The target is bacterial D-aminoacyl-tRNA deacylase.

Target sequence: MRTLVQRVTQAAVTVDSRTVGSIERGLLVFVGVGREDTVDEAEWLAKRVAGLRVFETPDGKMNLSVNEVGGSVLAVPQFTLYGECRKGMRPDFINAAPPDAARPVFDAFVDALRREKATVATGAFREHMHVTLVNDGPVTLWIERAHAASGAQAPVGVQ

Starting minibinder sequence: SNEIIVIIREYEDGRVEAEVFILPDGARFLSVEVIDRGNIYVVIRYELDGKTKTLTITIPRRDSQ

All structures and binding changes described here are a computational model's predictions, not experimental observations.

What happens when the binder changes from P to A at position 60?

Prediction: The variant ranks about the same as the starting design, which remains the baseline. Both residues rest against target G51, and a backbone hydrogen bond to G51 replaces the one to target R48, perhaps an even trade.

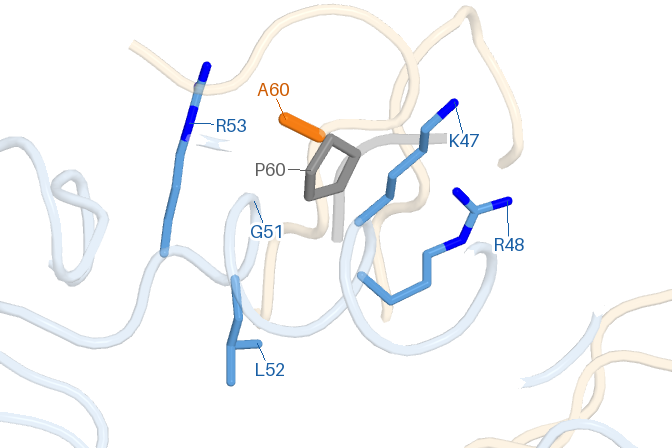
P to A at position 60 near target R48 and G51, with the old side chain gray, the new one orange and target residues blue. The close-ups each come from a single predicted structure, whose polar contacts are dashed; the description keeps to bonds found in a majority of the models.

How does I to M at position 5, in the binder's first strand, fare?

Prediction: The modelled interaction gets much stronger, and this variant becomes the baseline. Either side chain lies against target T140, but neighboring binder I4 gains a backbone hydrogen bond to target P138. Flexible methionine may let the paired binder and target strands settle together more fully.

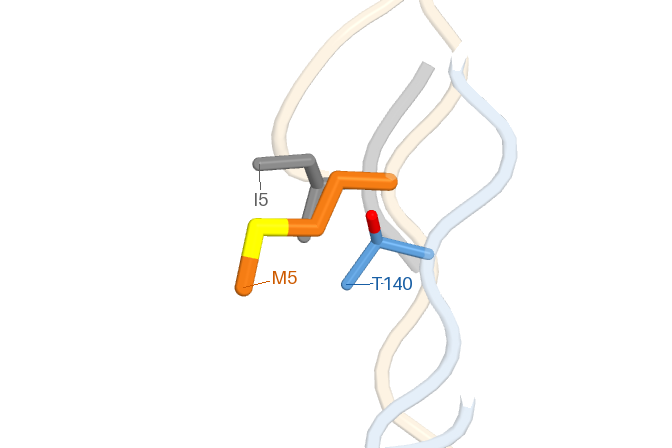
I to M at position 5, beside target T140.

What does T to E at position 58, in the binder's fifth strand, do?

Prediction: The variant ranks worse. Glutamate keeps threonine's backbone hydrogen bond and packing with target R53, and even adds a salt bridge to it. That charge pairing may not repay the loss of threonine, whose branching near the backbone favors a strand.

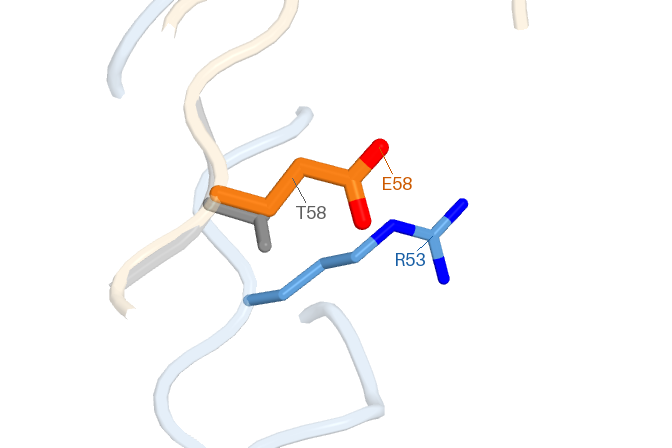
T to E at position 58, beside target R53.

And T to M at position 58?

Prediction: The modelled interface deteriorates. The contacts with target R53 persist, and binder P60 now touches target R48. Since an uncharged replacement also falls short, threonine's shape may be what counts.

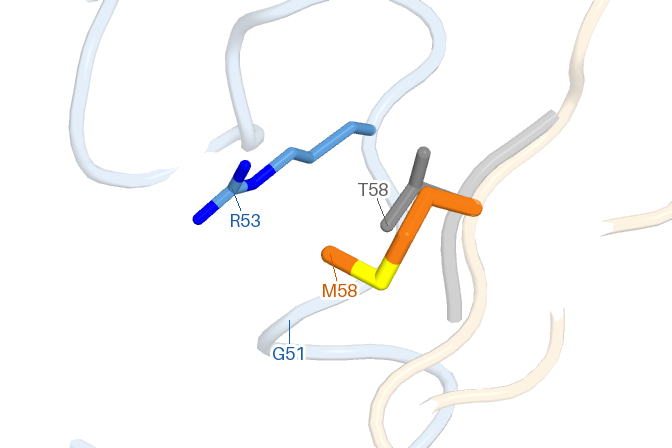
T to M at position 58, with target G51 and R53.

What follows from E to S at position 12, in the loop after the binder's first strand?

Prediction: The ranking barely moves, so the baseline stays. Serine removes a negative charge near target E41 and hydrogen-bonds to the backbone of target A148, but gives up glutamate's contacts with target H147. These effects may cancel.

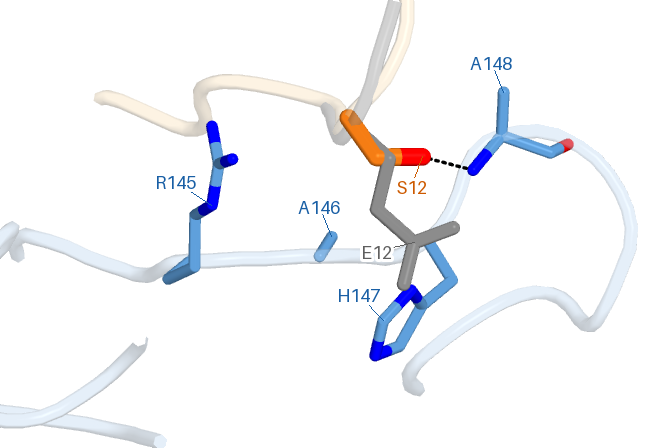
E to S at position 12, alongside target residues R145 to A148.

Does R to Q at binder loop position 61 make a difference?

Prediction: The modelled interaction is essentially unchanged, and R61 stays. Arginine presses against target R48 despite their like charges, whereas neutral glutamine loses that packing and bonds to R48 through its backbone. Relieving this repulsion appears insufficient by itself.

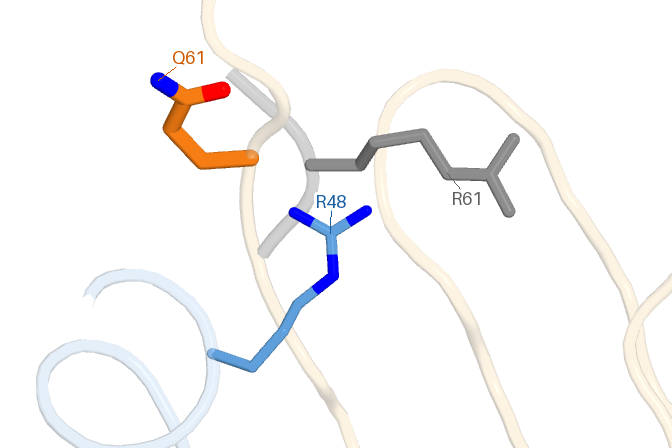
R to Q at position 61, near target R48.

How does the binder respond to T to L at position 58?

Prediction: The predicted effect is negative. Leucine makes the same kinds of contact with target R53, so those do not explain the drop. Like glutamate and methionine, however, it lacks threonine's hydroxyl and branching next to the backbone.

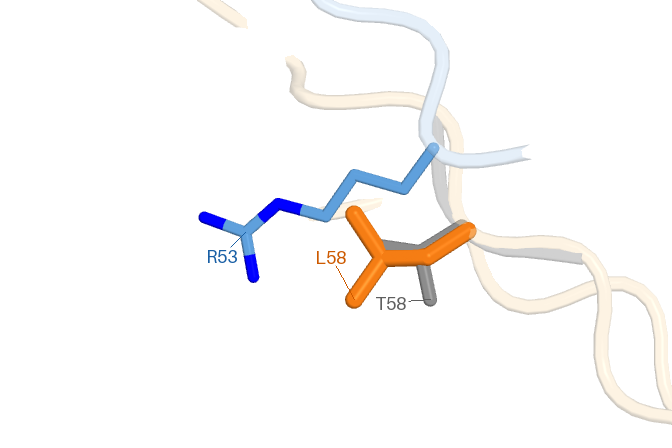
T to L at position 58, beside target R53.

What about I to N at position 59, in the binder's fifth strand?

Prediction: The variant ranks far worse, and the model cannot place it reliably on the target. Isoleucine nestles against target R48 and L52. Polar asparagine is probably a poor partner for leucine and the hydrocarbon stretch of arginine.

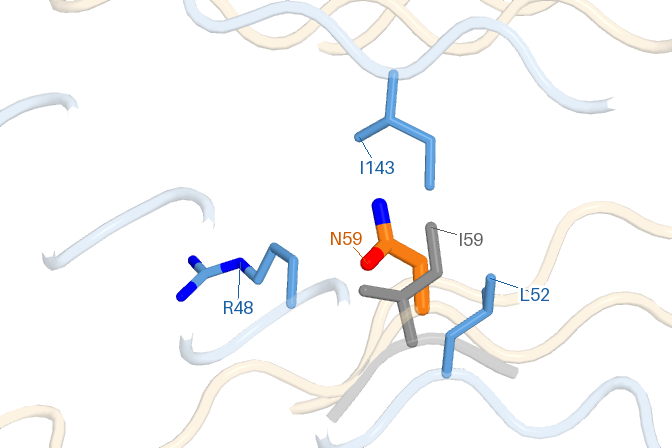
I to N at position 59, with target R48, L52 and I143.

What comes of combining I to L at position 7, Y to H at position 11 and P to S at position 60?

Prediction: The net effect is about neutral, and none is kept. Binder L7 still meets target W142. Binder H11 retains the contacts with target R145 and A146 but loses tyrosine's reach to A148, A149 and S150, while binder S60 adds a backbone hydrogen bond to target G51. Individual gains and losses could be masking one another.

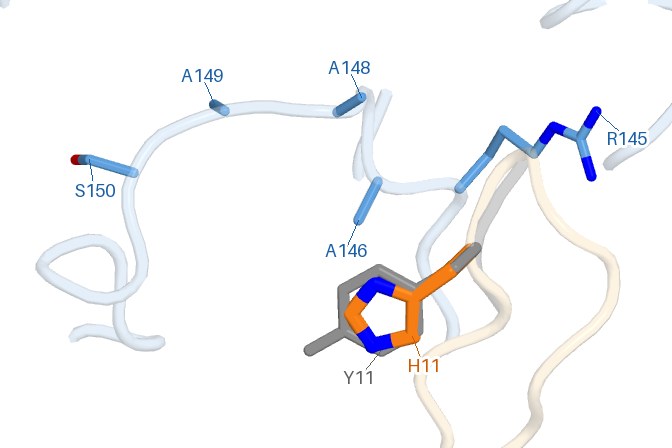
Y to H at position 11, with target R145, A146 and A148 to S150.

What is the effect of T to S at position 56, in the binder's fifth strand?

Prediction: The modelled interaction gets weaker. Both residues only graze target M62, so contacts offer little explanation. Serine lacks threonine's methyl branch and may support the strand less well.

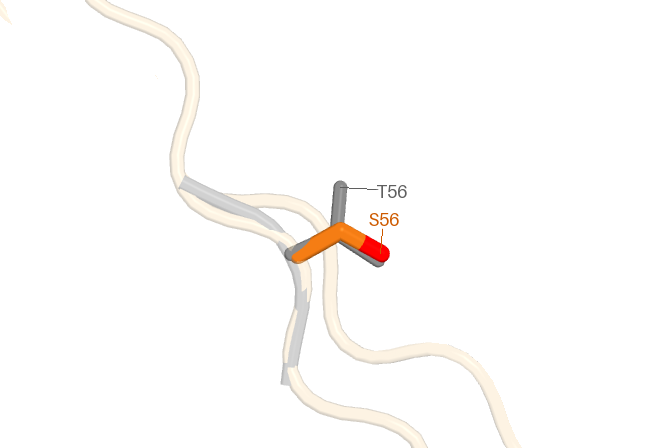
T to S at position 56, with no target residue near enough to draw.

How does E to L at position 10, in the binder's first strand, turn out?

Prediction: The change is predicted to boost binding and enters the baseline. Leucine sacrifices a salt bridge to target R48 but keeps the packing on W44 and the backbone hydrogen bonds to E144 and A146. A nonpolar side chain probably suits the tryptophan ring better. Binder P60 also comes against R48, and binder R61 no longer holds its like charge close to it.

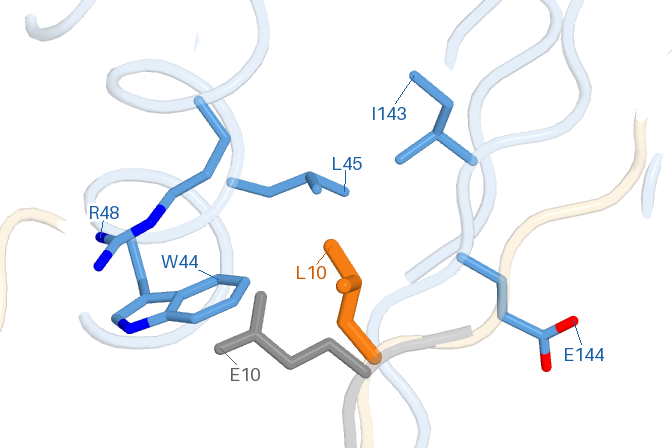
E to L at position 10, among target W44, L45, R48, I143 and E144.

What happens with I to M at position 7, E to D at position 12 and R to Y at position 62 together?

Prediction: The modelled interface improves, and all three join the baseline. Binder M7 stays against target W142. The shorter D12 keeps the contacts with target H147, is no longer close to target E41 and hydrogen-bonds to the backbone of A148. Where binder R62 only brushed target R48, tyrosine lies against K47 and R48 and bonds to the K47 backbone. Each could contribute, but none is tested alone.

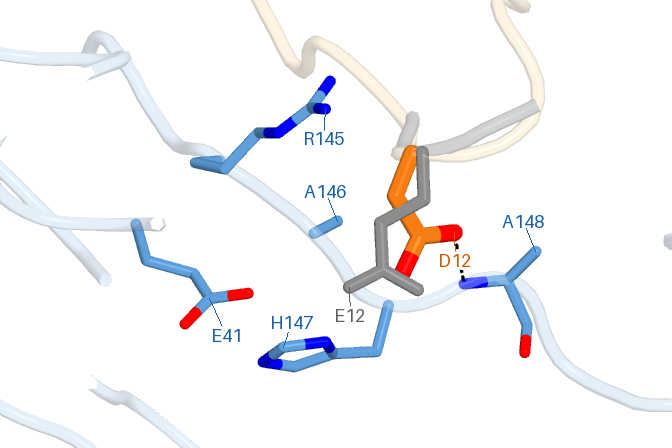
E to D at position 12, with target E41 and R145 to A148.

What results from L to R at position 10, Y to T at position 11 and P to E at position 60?

Prediction: The predicted effect is strongly negative, with no dependable binding arrangement. In the baseline, these positions pack against target W44, A146 and A148, and G51, respectively. Arginine at position 10 might be repelled by target R48, but the cause cannot be assigned to one change.

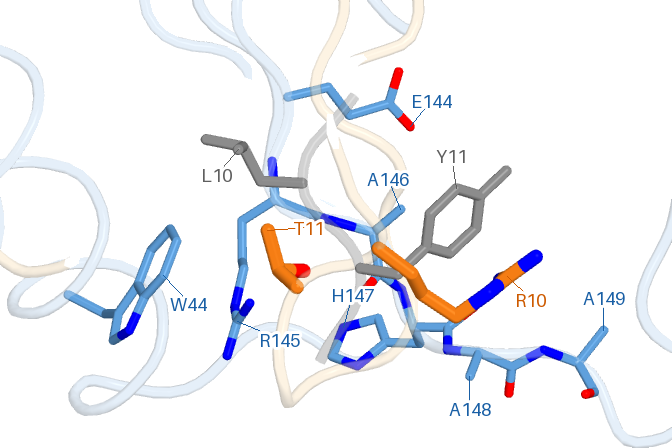
L to R at position 10 and Y to T at position 11, overlaid on the earlier pose beside target W44 and E144 to A149.

Does D to N at position 12 matter?

Prediction: The variant ranks level with the baseline, which keeps D12. Asparagine preserves the hydrogen bonds to the backbone of target A146 and A148 but loses the one to H147, and binder Y62 loses its bond to target K47. A negative charge seems dispensable here.

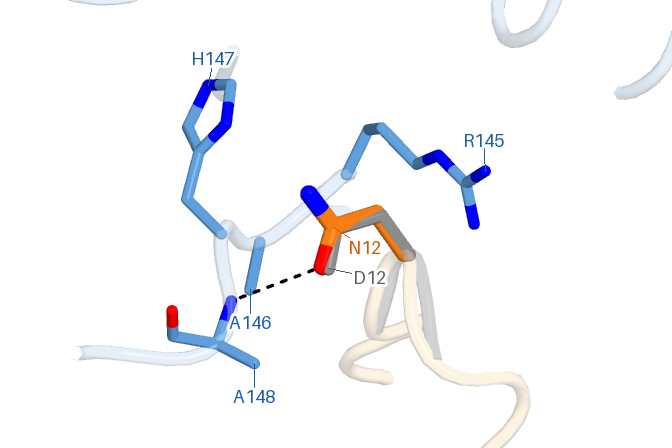
D to N at position 12, alongside target R145 to A148.

What does P to A at position 60 do in the current baseline?

Prediction: It is predicted to diminish binding sharply, and the binder's placement becomes uncertain. Proline here rests on target G51 and makes a backbone hydrogen bond to R48. The same change is neutral in the starting design, so context matters. Perhaps proline's rigidity now helps position binder Y62, though the contacts do not establish this.

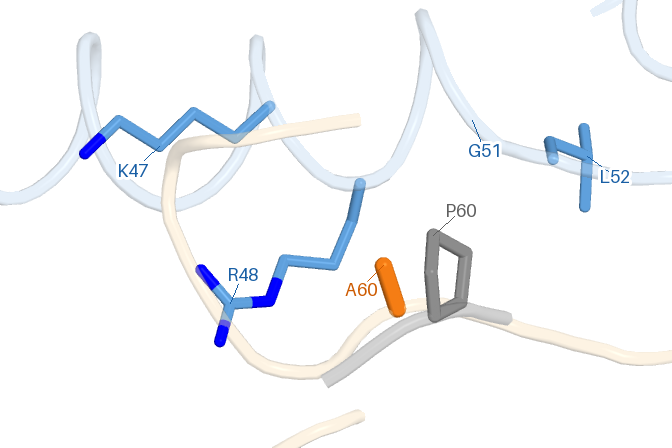
P to A at position 60, overlaid on the earlier pose near target K47, R48, G51 and L52.

How does V to W at position 32, in the binder's third strand, play out?

Prediction: The modelled interaction gets much weaker, and the binder sits differently on the target. Neither residue touches the target consistently, so the effect is probably indirect, with bulky tryptophan disturbing the binder's own packing.

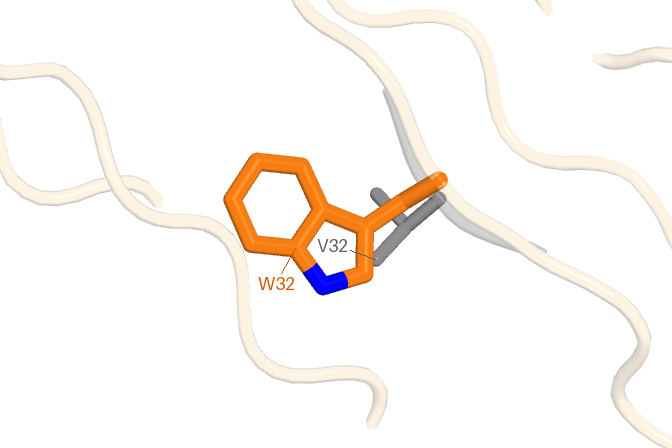
V to W at position 32, with the old binder overlaid on the new pose and no target residue near enough to draw.

What about I to L at position 8, I to F at position 59 and D to E at position 63 together?

Prediction: The modelled interface deteriorates greatly despite added packing. Binder L8 keeps its backbone hydrogen bonds and now touches target I143, as does binder L10. Binder F59 reaches target L52 as well as R48, while position 63 still has no lasting contact. Binder Y11 loses its backbone hydrogen bond to target R145. Crowding may strain the strand pairing, but no single change is isolated.

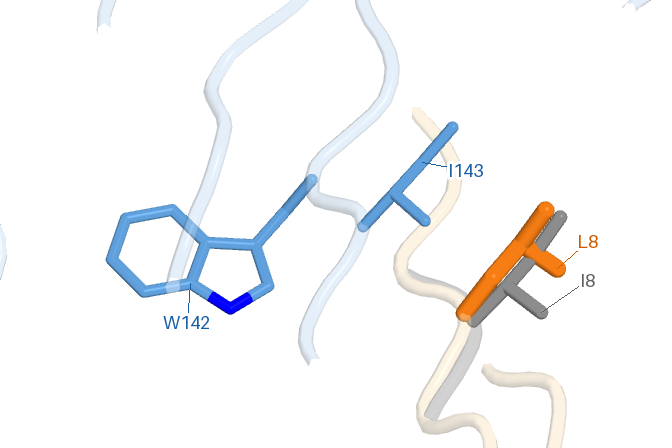
I to L at position 8, beside target W142 and I143.

The best design overall ranks far better than the start and has a confidently modelled interface. It carries I to M at positions 5 and 7, E to L at position 10, E to D at position 12 and R to Y at position 62.

Final sequence: SNEIMVMIRLYDDGRVEAEVFILPDGARFLSVEVIDRGNIYVVIRYELDGKTKTLTITIPRYDSQ

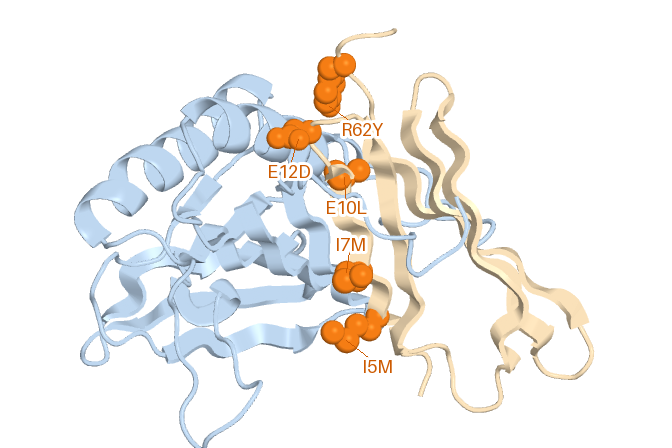
The whole final complex, with the target pale blue, the binder pale orange and side chains that differ from the start as orange spheres.

The predictions favor a binder that pairs backbone to backbone with target P138 to A146, through binder positions 4, 6, 8, 10 and 12. Along this strand, they favor methionine at position 5 against target T140 and leucine at position 10 against W44. Nonpolar side chains fit position 7 against W142, and position 12 accepts several polar residues near H147 and A148.

A second patch spans target K47 to R53. Here the predictions favor threonine at binder position 58, isoleucine at 59 and, in the final context, proline at 60. Tyrosine at 62 covers target K47 and R48, although its benefit is seen only alongside other changes.

The predictions argue against replacing binder T56 or T58 with the residues tried, putting polar asparagine at position 59, or adding bulk at position 32. They also suggest that extra contacts, even a salt bridge, matter less than side chains that fit the surface and support the binder's strands.